The target is a DUF2018 family protein from Campylobacterales.

Target sequence: MSELQYLPLLNVEYFKAFNNTENIEIQNAVKISLMMVKGFREILDELNFDEEKLRTLQFNLDDNYEVVEEIFKTMNESEIKKNLDDLLTQMVKLEMEIGDLILEHRHAS

Starting antibody Fv, with its heavy chain (HC) and light chain (LC) each numbered sequentially: VH: EVQLVESGGGVVQPGGSLRLSCAASGFTFSSYDMHWVRQAPGKGLEWVSVIYSNVDQSYYADSVKGRFSISRDDSKNSLYLQMNSLRTEDTALYYCAKEIDVELITSSSDWGTFDVWGQGTTVTVSS VL: QSVLTQPPSASGTPGQRVTISCSGSSSDFLFGGINWYQQLPGTAPKLLIYSNNKRPSGVPDRFSGSKSGTSASLAISGLQSEDEADYYCAAGKFSNKAVFGGGTKLTVL

The predicted pose of the binder on its target:
């Protein structure tokens, strides 16, 4: 599979705008999200299905989503807030894609 | 007939422990993700925990993390909930629930669907 | 802890059509399947609707579900006195957990 087949919306170019913000909480949220994307790619690049690793990634995404959402709720309307809303949506899409992969494997069994 | 029967509820003091059991019959227990869901008196439903069928892994609601432990014994068709450090807010009717057949799930958005529930077992935490 | 929003009560007369609404966050609705459970007085919940609009075997077709945007609806046509119950919507999550609504008490007048 291509390295971005499951996660086309979470590439490094999408997050460049976040790295220039002065808000340290937003910078940390972006860094955490990028680390999660890299971790998921490493699981896929191993060419082995591993439901336990995929479930762990889902749990970490779910927990991180709650942290990022709390930051988002405290922000005034801005282009940065709009970009953070897009990031939250992409994190949910990643959870869904992981779930779809697990489901496909369970169907094949 | 698919059936789930909970037991092990009772009255305990705050800080106490209880172990709930759920006896399953009428389906291949080892093939299904299993859940605990609770309902405080006069309140709504609250998801508590899941244990998966395919991996040695479990997930918990934040309100019970670190205090509750879900487990299963597939050879006995049984699901368990070990509840430690109980609090008054843990007072509830505890249901065992079976996840819907994976063949009926067409998208991962359909997970977390409970097609069979037991009658529940009552846990009361009071001083 | 996340909770989906339902009206606390609803009512109708026998033979009428009644709808019960459910709403929640984007993450619960945009990518989540919405389920509906019926809880008759003194009994365990029973699955009425899953995957937004599907009925399990044995549920009459006078029960129907729909989802649009961040809102979902349970409709009961041909209302009967035995439909008097609490009704819960729930969002299934990709990690198999569920987020429940607060419940709606349906009274049949």
């Amino acid at each position: 599979m291509s390295e971005l087949q499951y996660l086309p919306l979470l590439n490094v170019e999408y997050f460049k705008a976040f790295n220039n913000t002065e808000n340290i909480e937003i910078q940390n949220a972006v860094k955490i999200s990028l680390m999660m994307v890299k971790g998921f790619r490493e699981i896929l690049d191993e060419l082995n299905f591993d439901e336990e690793k995929l479930r762990t990634l889902q749990f970490n995404l779910d927990d991180n989503y709650e942290v990022v959402e709390e930051i988002f709720k405290t922000m005034n309307e801005s282009e940065i807030k709009k970009n953070l809303d897009d990031l939250l949506t992409q994190m949910v899409k990643l959870e869904m894609e992981i779930g779809d992969l697990i489901l496909e494997h369970r169907h094949a069994s | 007939e698919v059936q789930l029967v909970e037991s092990g509820g009772g009255v305990v003091q705050p800080g106490g422990s209880l172990r709930l059991s759920c006896a399953a019959s009428g389906f291949t227990f080892s093939s299904y993700d299993m859940h605990w869901v609770r309902q405080a008196p006069g309140k709504g439903l609250e998801w508590v925990s899941v244990i998966y069928s395919n991996v040695d892994q479990s997930y918990y609601a934040d309100s019970v993390k670190g205090r509750f432990s879900i487990s299963r014994d597939d050879s006995k068709n049984s699901l368990y909930l070990q509840m430690n450090s109980l609090r008054t807010e843990d007072t509830a009717l505890y249901y065992c629930a079976k996840e819907i057949d994976v063949e009926l799930i067409t998208s991962s958005s359909d997970w977390g669907t409970f097609d069979v529930w037991g009658q529940g077992t009552t846990v009361t935490v009071s001083s | 802890q996340s909770v989906l929003t339902q009206p606390p009560s609803a009512s109708g007369t026998p033979g009428q059509r009644v709808t019960i609404s459910c709403s929640g966050s984007s993450s619960d609705f945009l990518f989540g399947g919405i389920n509906w459970y019926q809880q008759l007085p003194g009994t365990a919940p029973k699955l009425l609707i899953y995957s937004n609009n599907k009925r399990p075997s044995g549920v009459p077709d006078r029960f129907s579900g729909s989802k649009s945007g961040t809102s979902a609806s349970l409709a009961i046509s041909g209302l009967q006195s035995e439909d008097e119950a609490d009704y819960y919507c729930a969002a299934g999550k990709f990690s198999n957990k569920a987020v429940f609504g607060g419940g709606t008490k349906l009274t049949v007048l």

Every structure and every change in binding described here is a prediction, not a measurement.

Trial 1. With LC F94D, is predicted binding to the target tightened or loosened?

Result: Greatly loosened, by the look of it, so the starting design remains the reference, the design to beat. In CDR-L3, LC F94 rests against target E95 and M96 while its backbone hydrogen-bonds to target R55 and Q58. The mutant cannot be placed reliably on the target, probably because a small, charged aspartate cannot replace the ring's nonpolar surface.

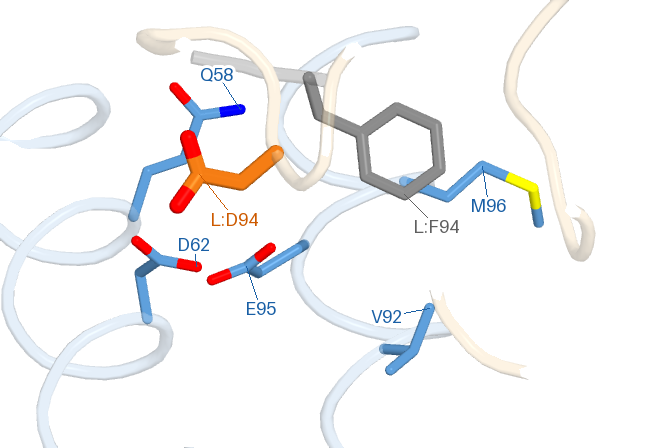
LC F94D, overlaid on the earlier pose near target Q58, E95 and M96, with the old side chain gray, the new one orange and target residues blue. These views use one predicted model apiece and draw its polar contacts as dashes; the text counts only contacts that most of the models share.

Trial 2. Is HC Q57R a predicted improvement over the reference for binding the target?

Result: No, it's a large step backward. HC Q57, in CDR-H2, lies against target E52 and F59 and hydrogen-bonds to target T56. With arginine, no convincing complex emerges. Despite the nearby glutamate, this site may suit a neutral amide better than a longer, positive side chain.

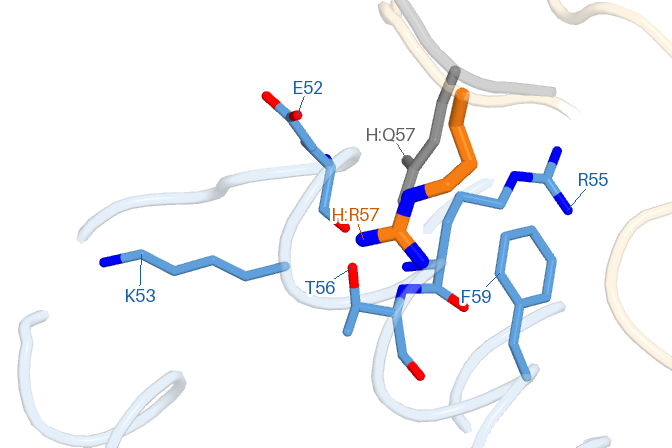
HC Q57R, overlaid on the earlier pose beside target E52, T56 and F59.

Trial 3. Does modelled binding get worse or better with LC G32K?

Result: Better, most likely, and the mutation joins the reference. Neither glycine nor lysine at this CDR-L1 position touches the target consistently, so direct contacts don't explain the gain. The effect may be indirect: HC Q57 gains a hydrogen bond to the target E52 backbone, LC S27 gains one to target Y65, and HC V102 meets target L103.

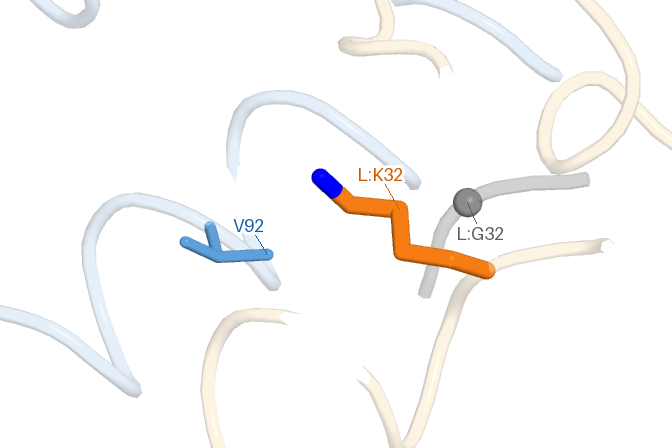
LC G32K, shown with target V92.

Trial 4. How is LC K93G expected to affect recognition of the target?

Result: Predicted recognition looks essentially the same, and the reference stands. LC K93, in CDR-L3, only grazes target D62 and Y65, so there seems little to lose. Glycine makes no lasting contact, while neighbouring LC F94 picks up target V92.

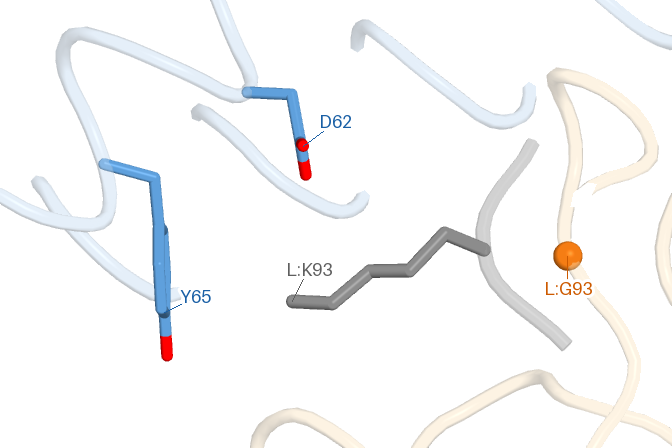
LC K93G, shown with target D62 and Y65.

Trial 5. True or false: HC D33W with LC K93Q strengthens predicted binding.

Result: False; predicted binding gets far weaker, with no dependable pose. HC D33, in CDR-H1, forms a salt bridge with target R106 that bulky, neutral tryptophan cannot make. Since LC K93 is peripheral and tolerates glycine, the HC mutation is the likelier cause, though this trial doesn't separate them.

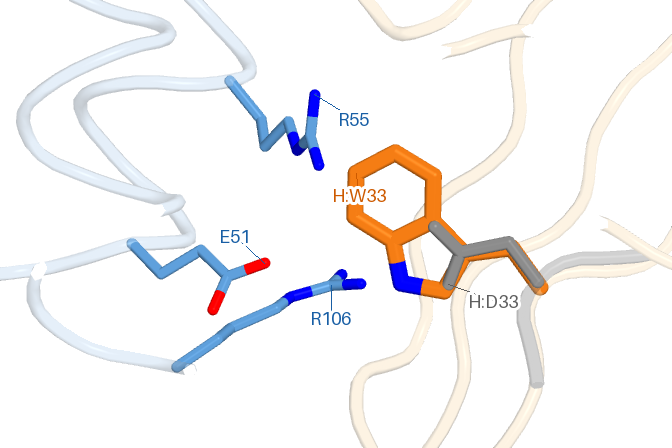
HC D33W, overlaid on the earlier pose near target E51, R55 and R106.

Trial 6. With HC S108I, is computed binding tightened or loosened?

Result: Sharply loosened, it appears. HC S108, in CDR-H3, nestles against target G99 and D100, hydrogen-bonding to that aspartate and to the target M96 backbone. Isoleucine has no hydroxyl and is probably too bulky for so close an approach to the helix. The mutant's placement becomes uncertain.

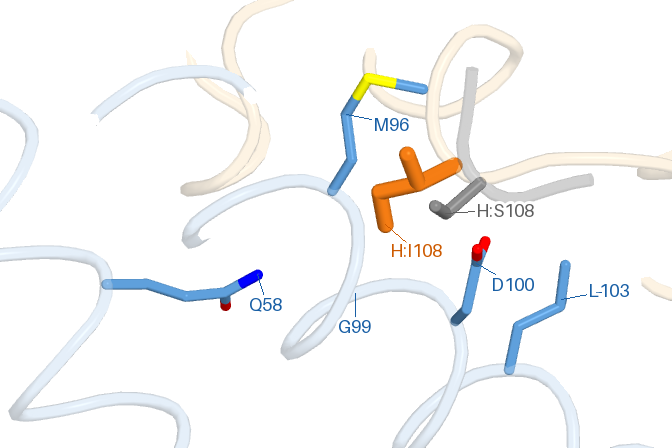
HC S108I, shown with target M96, G99 and D100.

Trial 7. Is HC D56R expected to improve on the reference for binding?

Result: No, it's on par, and is not kept. HC D56, in CDR-H2, merely brushes target E52, and arginine finds no regular partner, which may be why reversing the charge matters little. Elsewhere, HC W111 trades contact with target I102 for a hydrogen bond to the target G99 backbone.

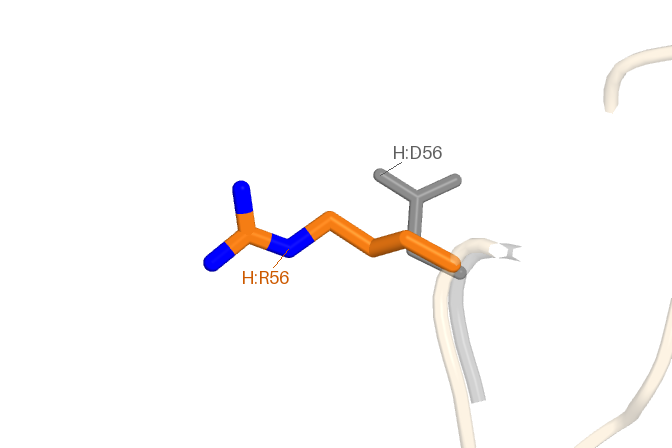
HC D56R, with no target residue close enough to draw.

Trial 8. Does predicted binding get worse or better with HC Q57K and HC L104F?

Result: Worse, most likely. Lysine at HC 57 still touches target E52 and bonds to target T56, but loses the hydrogen bond to the E52 backbone and the contact with target F59. HC 104, in CDR-H3, engages the target as neither leucine nor phenylalanine. The earlier arginine result points toward HC 57, although either mutation could contribute.

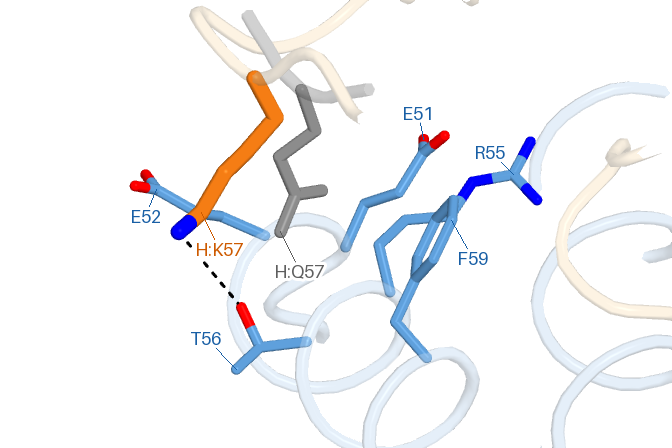
HC Q57K, shown with target E52, T56 and F59.

Trial 9. What does HC D33R do to modelled recognition of the target?

Result: Recognition suffers badly in the prediction. The salt bridge to target R106 disappears, and the new arginine holds on to nothing. Contacts form elsewhere, but HC Y52 leaves target R55 and HC V55 leaves target E51 and E52. This single mutation suggests that HC 33 needs a small, negative side chain facing the target's arginines.

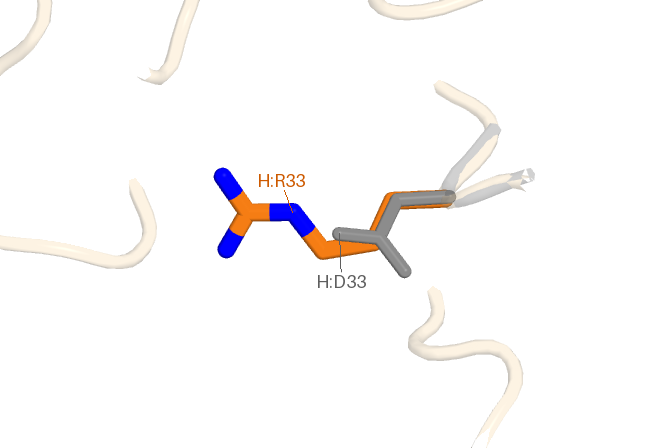
HC D33R, with the old binder overlaid on the new pose and no target residue close enough to draw.

Trial 10. True or false: HC D33G with HC Y52Q strengthens computed binding.

Result: False; computed binding gets much weaker, and no trustworthy complex is found. Glycine removes the carboxylate that pairs with target R106, while glutamine removes the CDR-H2 ring that leans on target R55 and F59. Both losses plausibly hurt, but their shares are unknown.

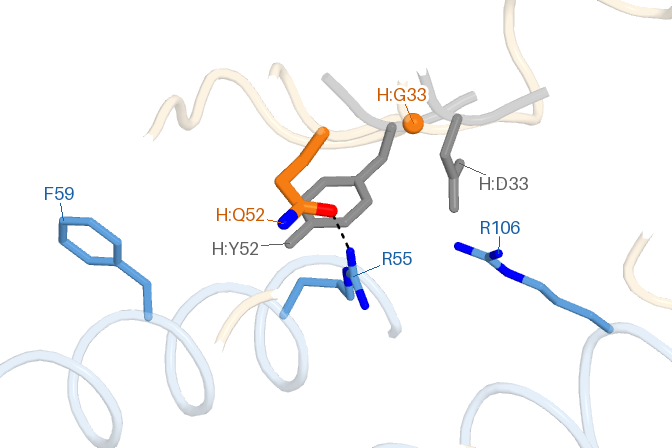
HC Y52Q and HC D33G, shown with target R55, F59 and R106.

Trial 11. With HC S107T, is predicted binding tightened or loosened?

Result: Seemingly neither, so serine stays. Both side chains at this CDR-H3 position only skim target D100 and L103. Threonine keeps the hydroxyl, and there is apparently room for its extra methyl group.

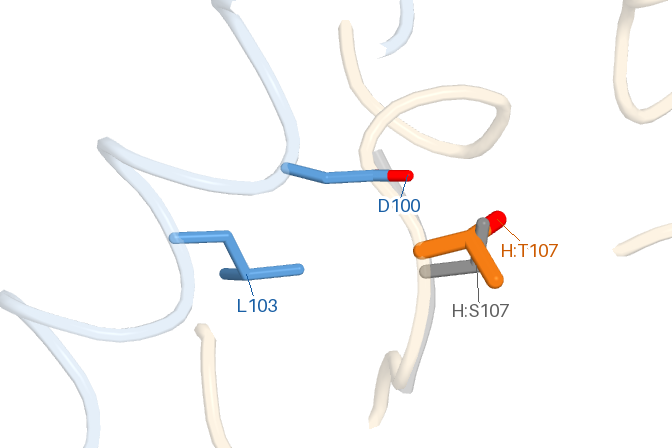
HC S107T, shown with target D100 and L103.

Trial 12. Is LC D28N with LC I34V a predicted improvement over the reference?

Result: Yes, an improvement, and both CDR-L1 mutations join LC G32K in the reference. LC D28 sits near the similarly negative target E69. Asparagine removes that likely repulsion, and its backbone hydrogen-bonds to target Y65. LC 34 has no persistent target contact before or after, though an indirect contribution cannot be excluded.

New salt bridges also link LC K32 to target E95 and HC D33 to target R55, while the one between HC K65 and target D63 is lost.

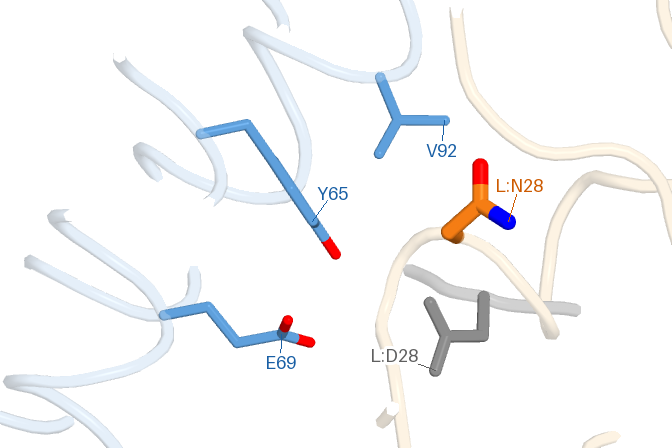
LC D28N, shown with target Y65, E69 and V92.

Trial 13. Is binding expected to get worse or better with HC Y59W?

Result: Most likely neither, so tyrosine stays. HC Y59, in CDR-H2, lies against target F59. Tryptophan preserves that contact and also reaches target D62, with no evident benefit. Either aromatic side chain seems sufficient here.

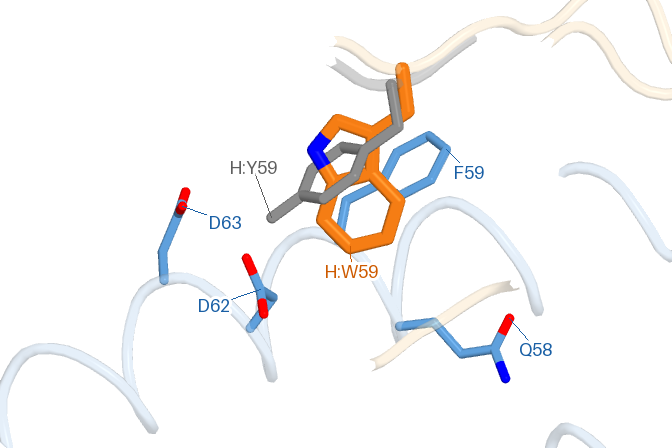
HC Y59W, shown with target Q58, F59, D62 and D63.

Trial 14. How do HC W111Q and LC K32I together affect predicted recognition?

Result: Predicted recognition suffers greatly. HC W111, in CDR-H3, covers target I102, L103 and R106, whereas glutamine makes only glancing contacts. Isoleucine at LC 32 gives up both the salt bridge to target E95 and the contact with target M96. The lost nonpolar surface, the lost charge pair or both may be responsible.

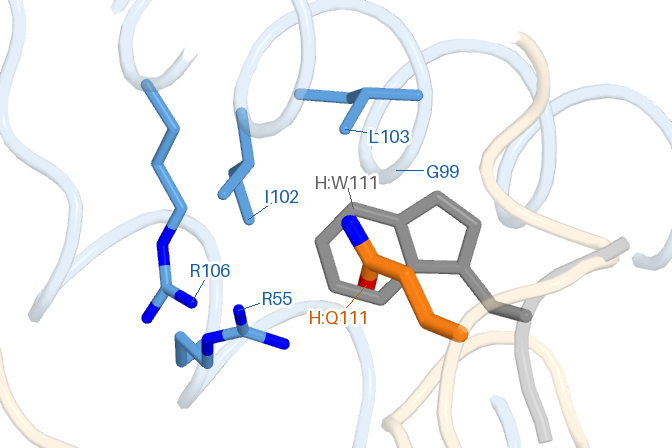
HC W111Q, shown with target I102, L103 and R106.

Trial 15. True or false: LC N28R strengthens modelled binding.

Result: False; modelled binding is essentially unchanged, and asparagine stays. Arginine retains the backbone hydrogen bond to target Y65, presses against target Y65 and V92, and forms salt bridges with target D62 and E66. Meanwhile, LC S27 loses target L88 and LC K32 loses target M96. These losses, or the cost of stripping water from charged groups, may offset the gains.

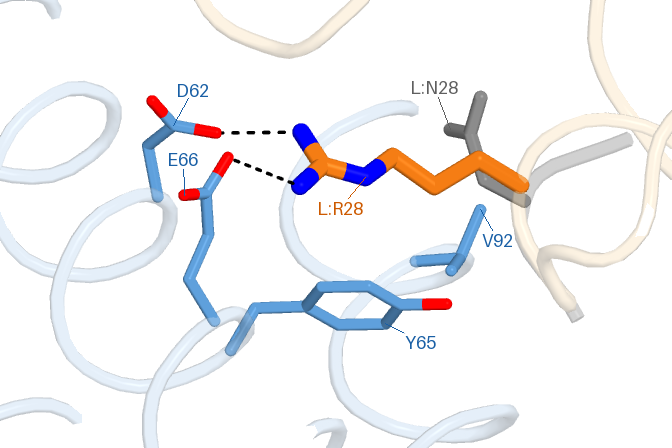
LC N28R, shown with target D62, Y65, E66 and V92.

Trial 16. With HC W111Y and LC K32Y, is predicted binding tightened or loosened?

Result: Much loosened, by the look of it. Tyrosine at HC 111 keeps target L103 but loses target I102 and R106. At LC 32, tyrosine cannot form the salt bridge and only brushes target V92, E95 and M96. An aromatic ring alone appears inadequate at one or both positions.

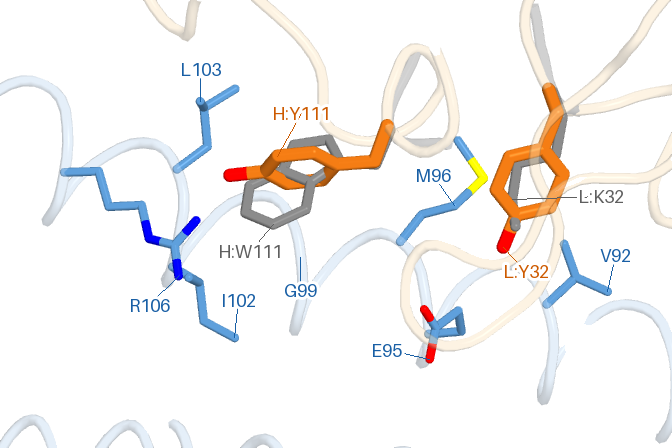
HC W111Y and LC K32Y, shown with target E95, M96, I102, L103 and R106.

Trial 17. Is HC S108L with LC K93S expected to bind better than the reference?

Result: No, it's a long step backward, and the pose becomes unreliable. LC K93 has only slight contact with target E66 and E95, whereas HC S108 hydrogen-bonds to target M96 and D100. Leucine probably shares isoleucine's problem at HC 108, too much bulk and no hydroxyl, though the LC mutation may play a part.

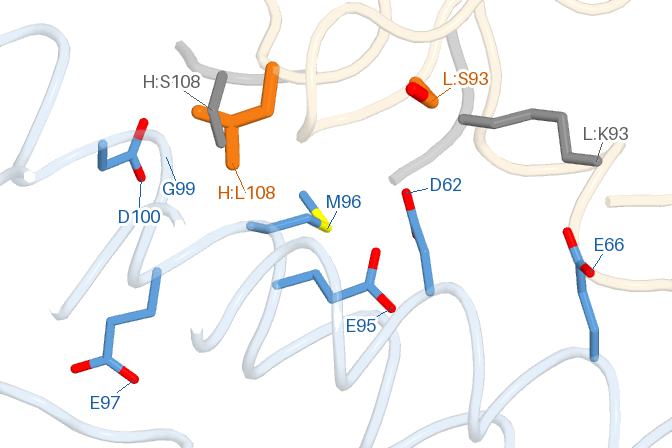
HC S108L and LC K93S, shown with target E66, E95, M96, G99 and D100.

The best design overall comes from trial 12 and carries LC D28N, LC G32K and LC I34V. It is predicted to bind far better than the starting design, with a confidently modelled interface.

Final sequence: VH: EVQLVESGGGVVQPGGSLRLSCAASGFTFSSYDMHWVRQAPGKGLEWVSVIYSNVDQSYYADSVKGRFSISRDDSKNSLYLQMNSLRTEDTALYYCAKEIDVELITSSSDWGTFDVWGQGTTVTVSS VL: QSVLTQPPSASGTPGQRVTISCSGSSSNFLFKGVNWYQQLPGTAPKLLIYSNNKRPSGVPDRFSGSKSGTSASLAISGLQSEDEADYYCAAGKFSNKAVFGGGTKLTVL

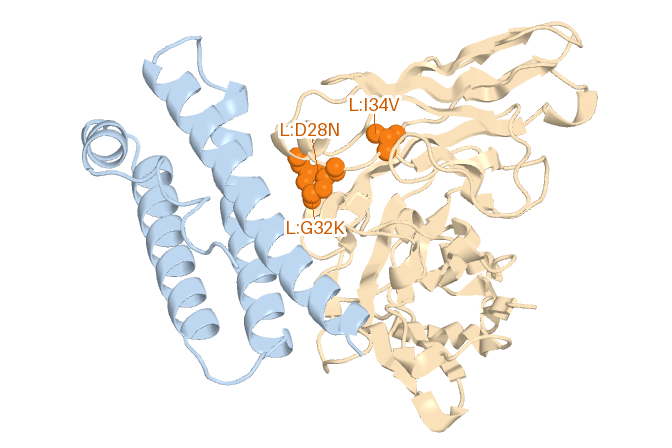
The whole final complex, with the target pale blue, the binder pale orange and the side chains that differ from the start as orange spheres.

What, then, does this target want from a binder? On the heavy chain, the predictions favor aspartate at HC 33 to pair with target R55 and R106, neutral glutamine at HC 57 beside target E52 and T56, and a small, hydrogen-bonding serine at HC 108 against target G99 and D100. Either tyrosine or tryptophan serves at HC 59. They also favor keeping the broad ring of HC W111 over target I102 and L103, and HC Y52 against target R55, though that evidence comes only from paired mutations.

On the light chain, they favor phenylalanine at LC 94, which ends up among target L61, Y65, M91 and V92, and lysine at LC 32 within reach of target E95. A neutral or positive residue at LC 28 seems preferable to an acid, although the aspartate's removal is tested only alongside LC I34V.

The predictions argue against positive charge at HC 33 or HC 57, bulky nonpolar side chains at HC 108, and aspartate at LC 94. The single mutations tried at the fringe, at HC 56, HC 107 and LC 93, change little, and extra contacts do not by themselves bring better predicted binding.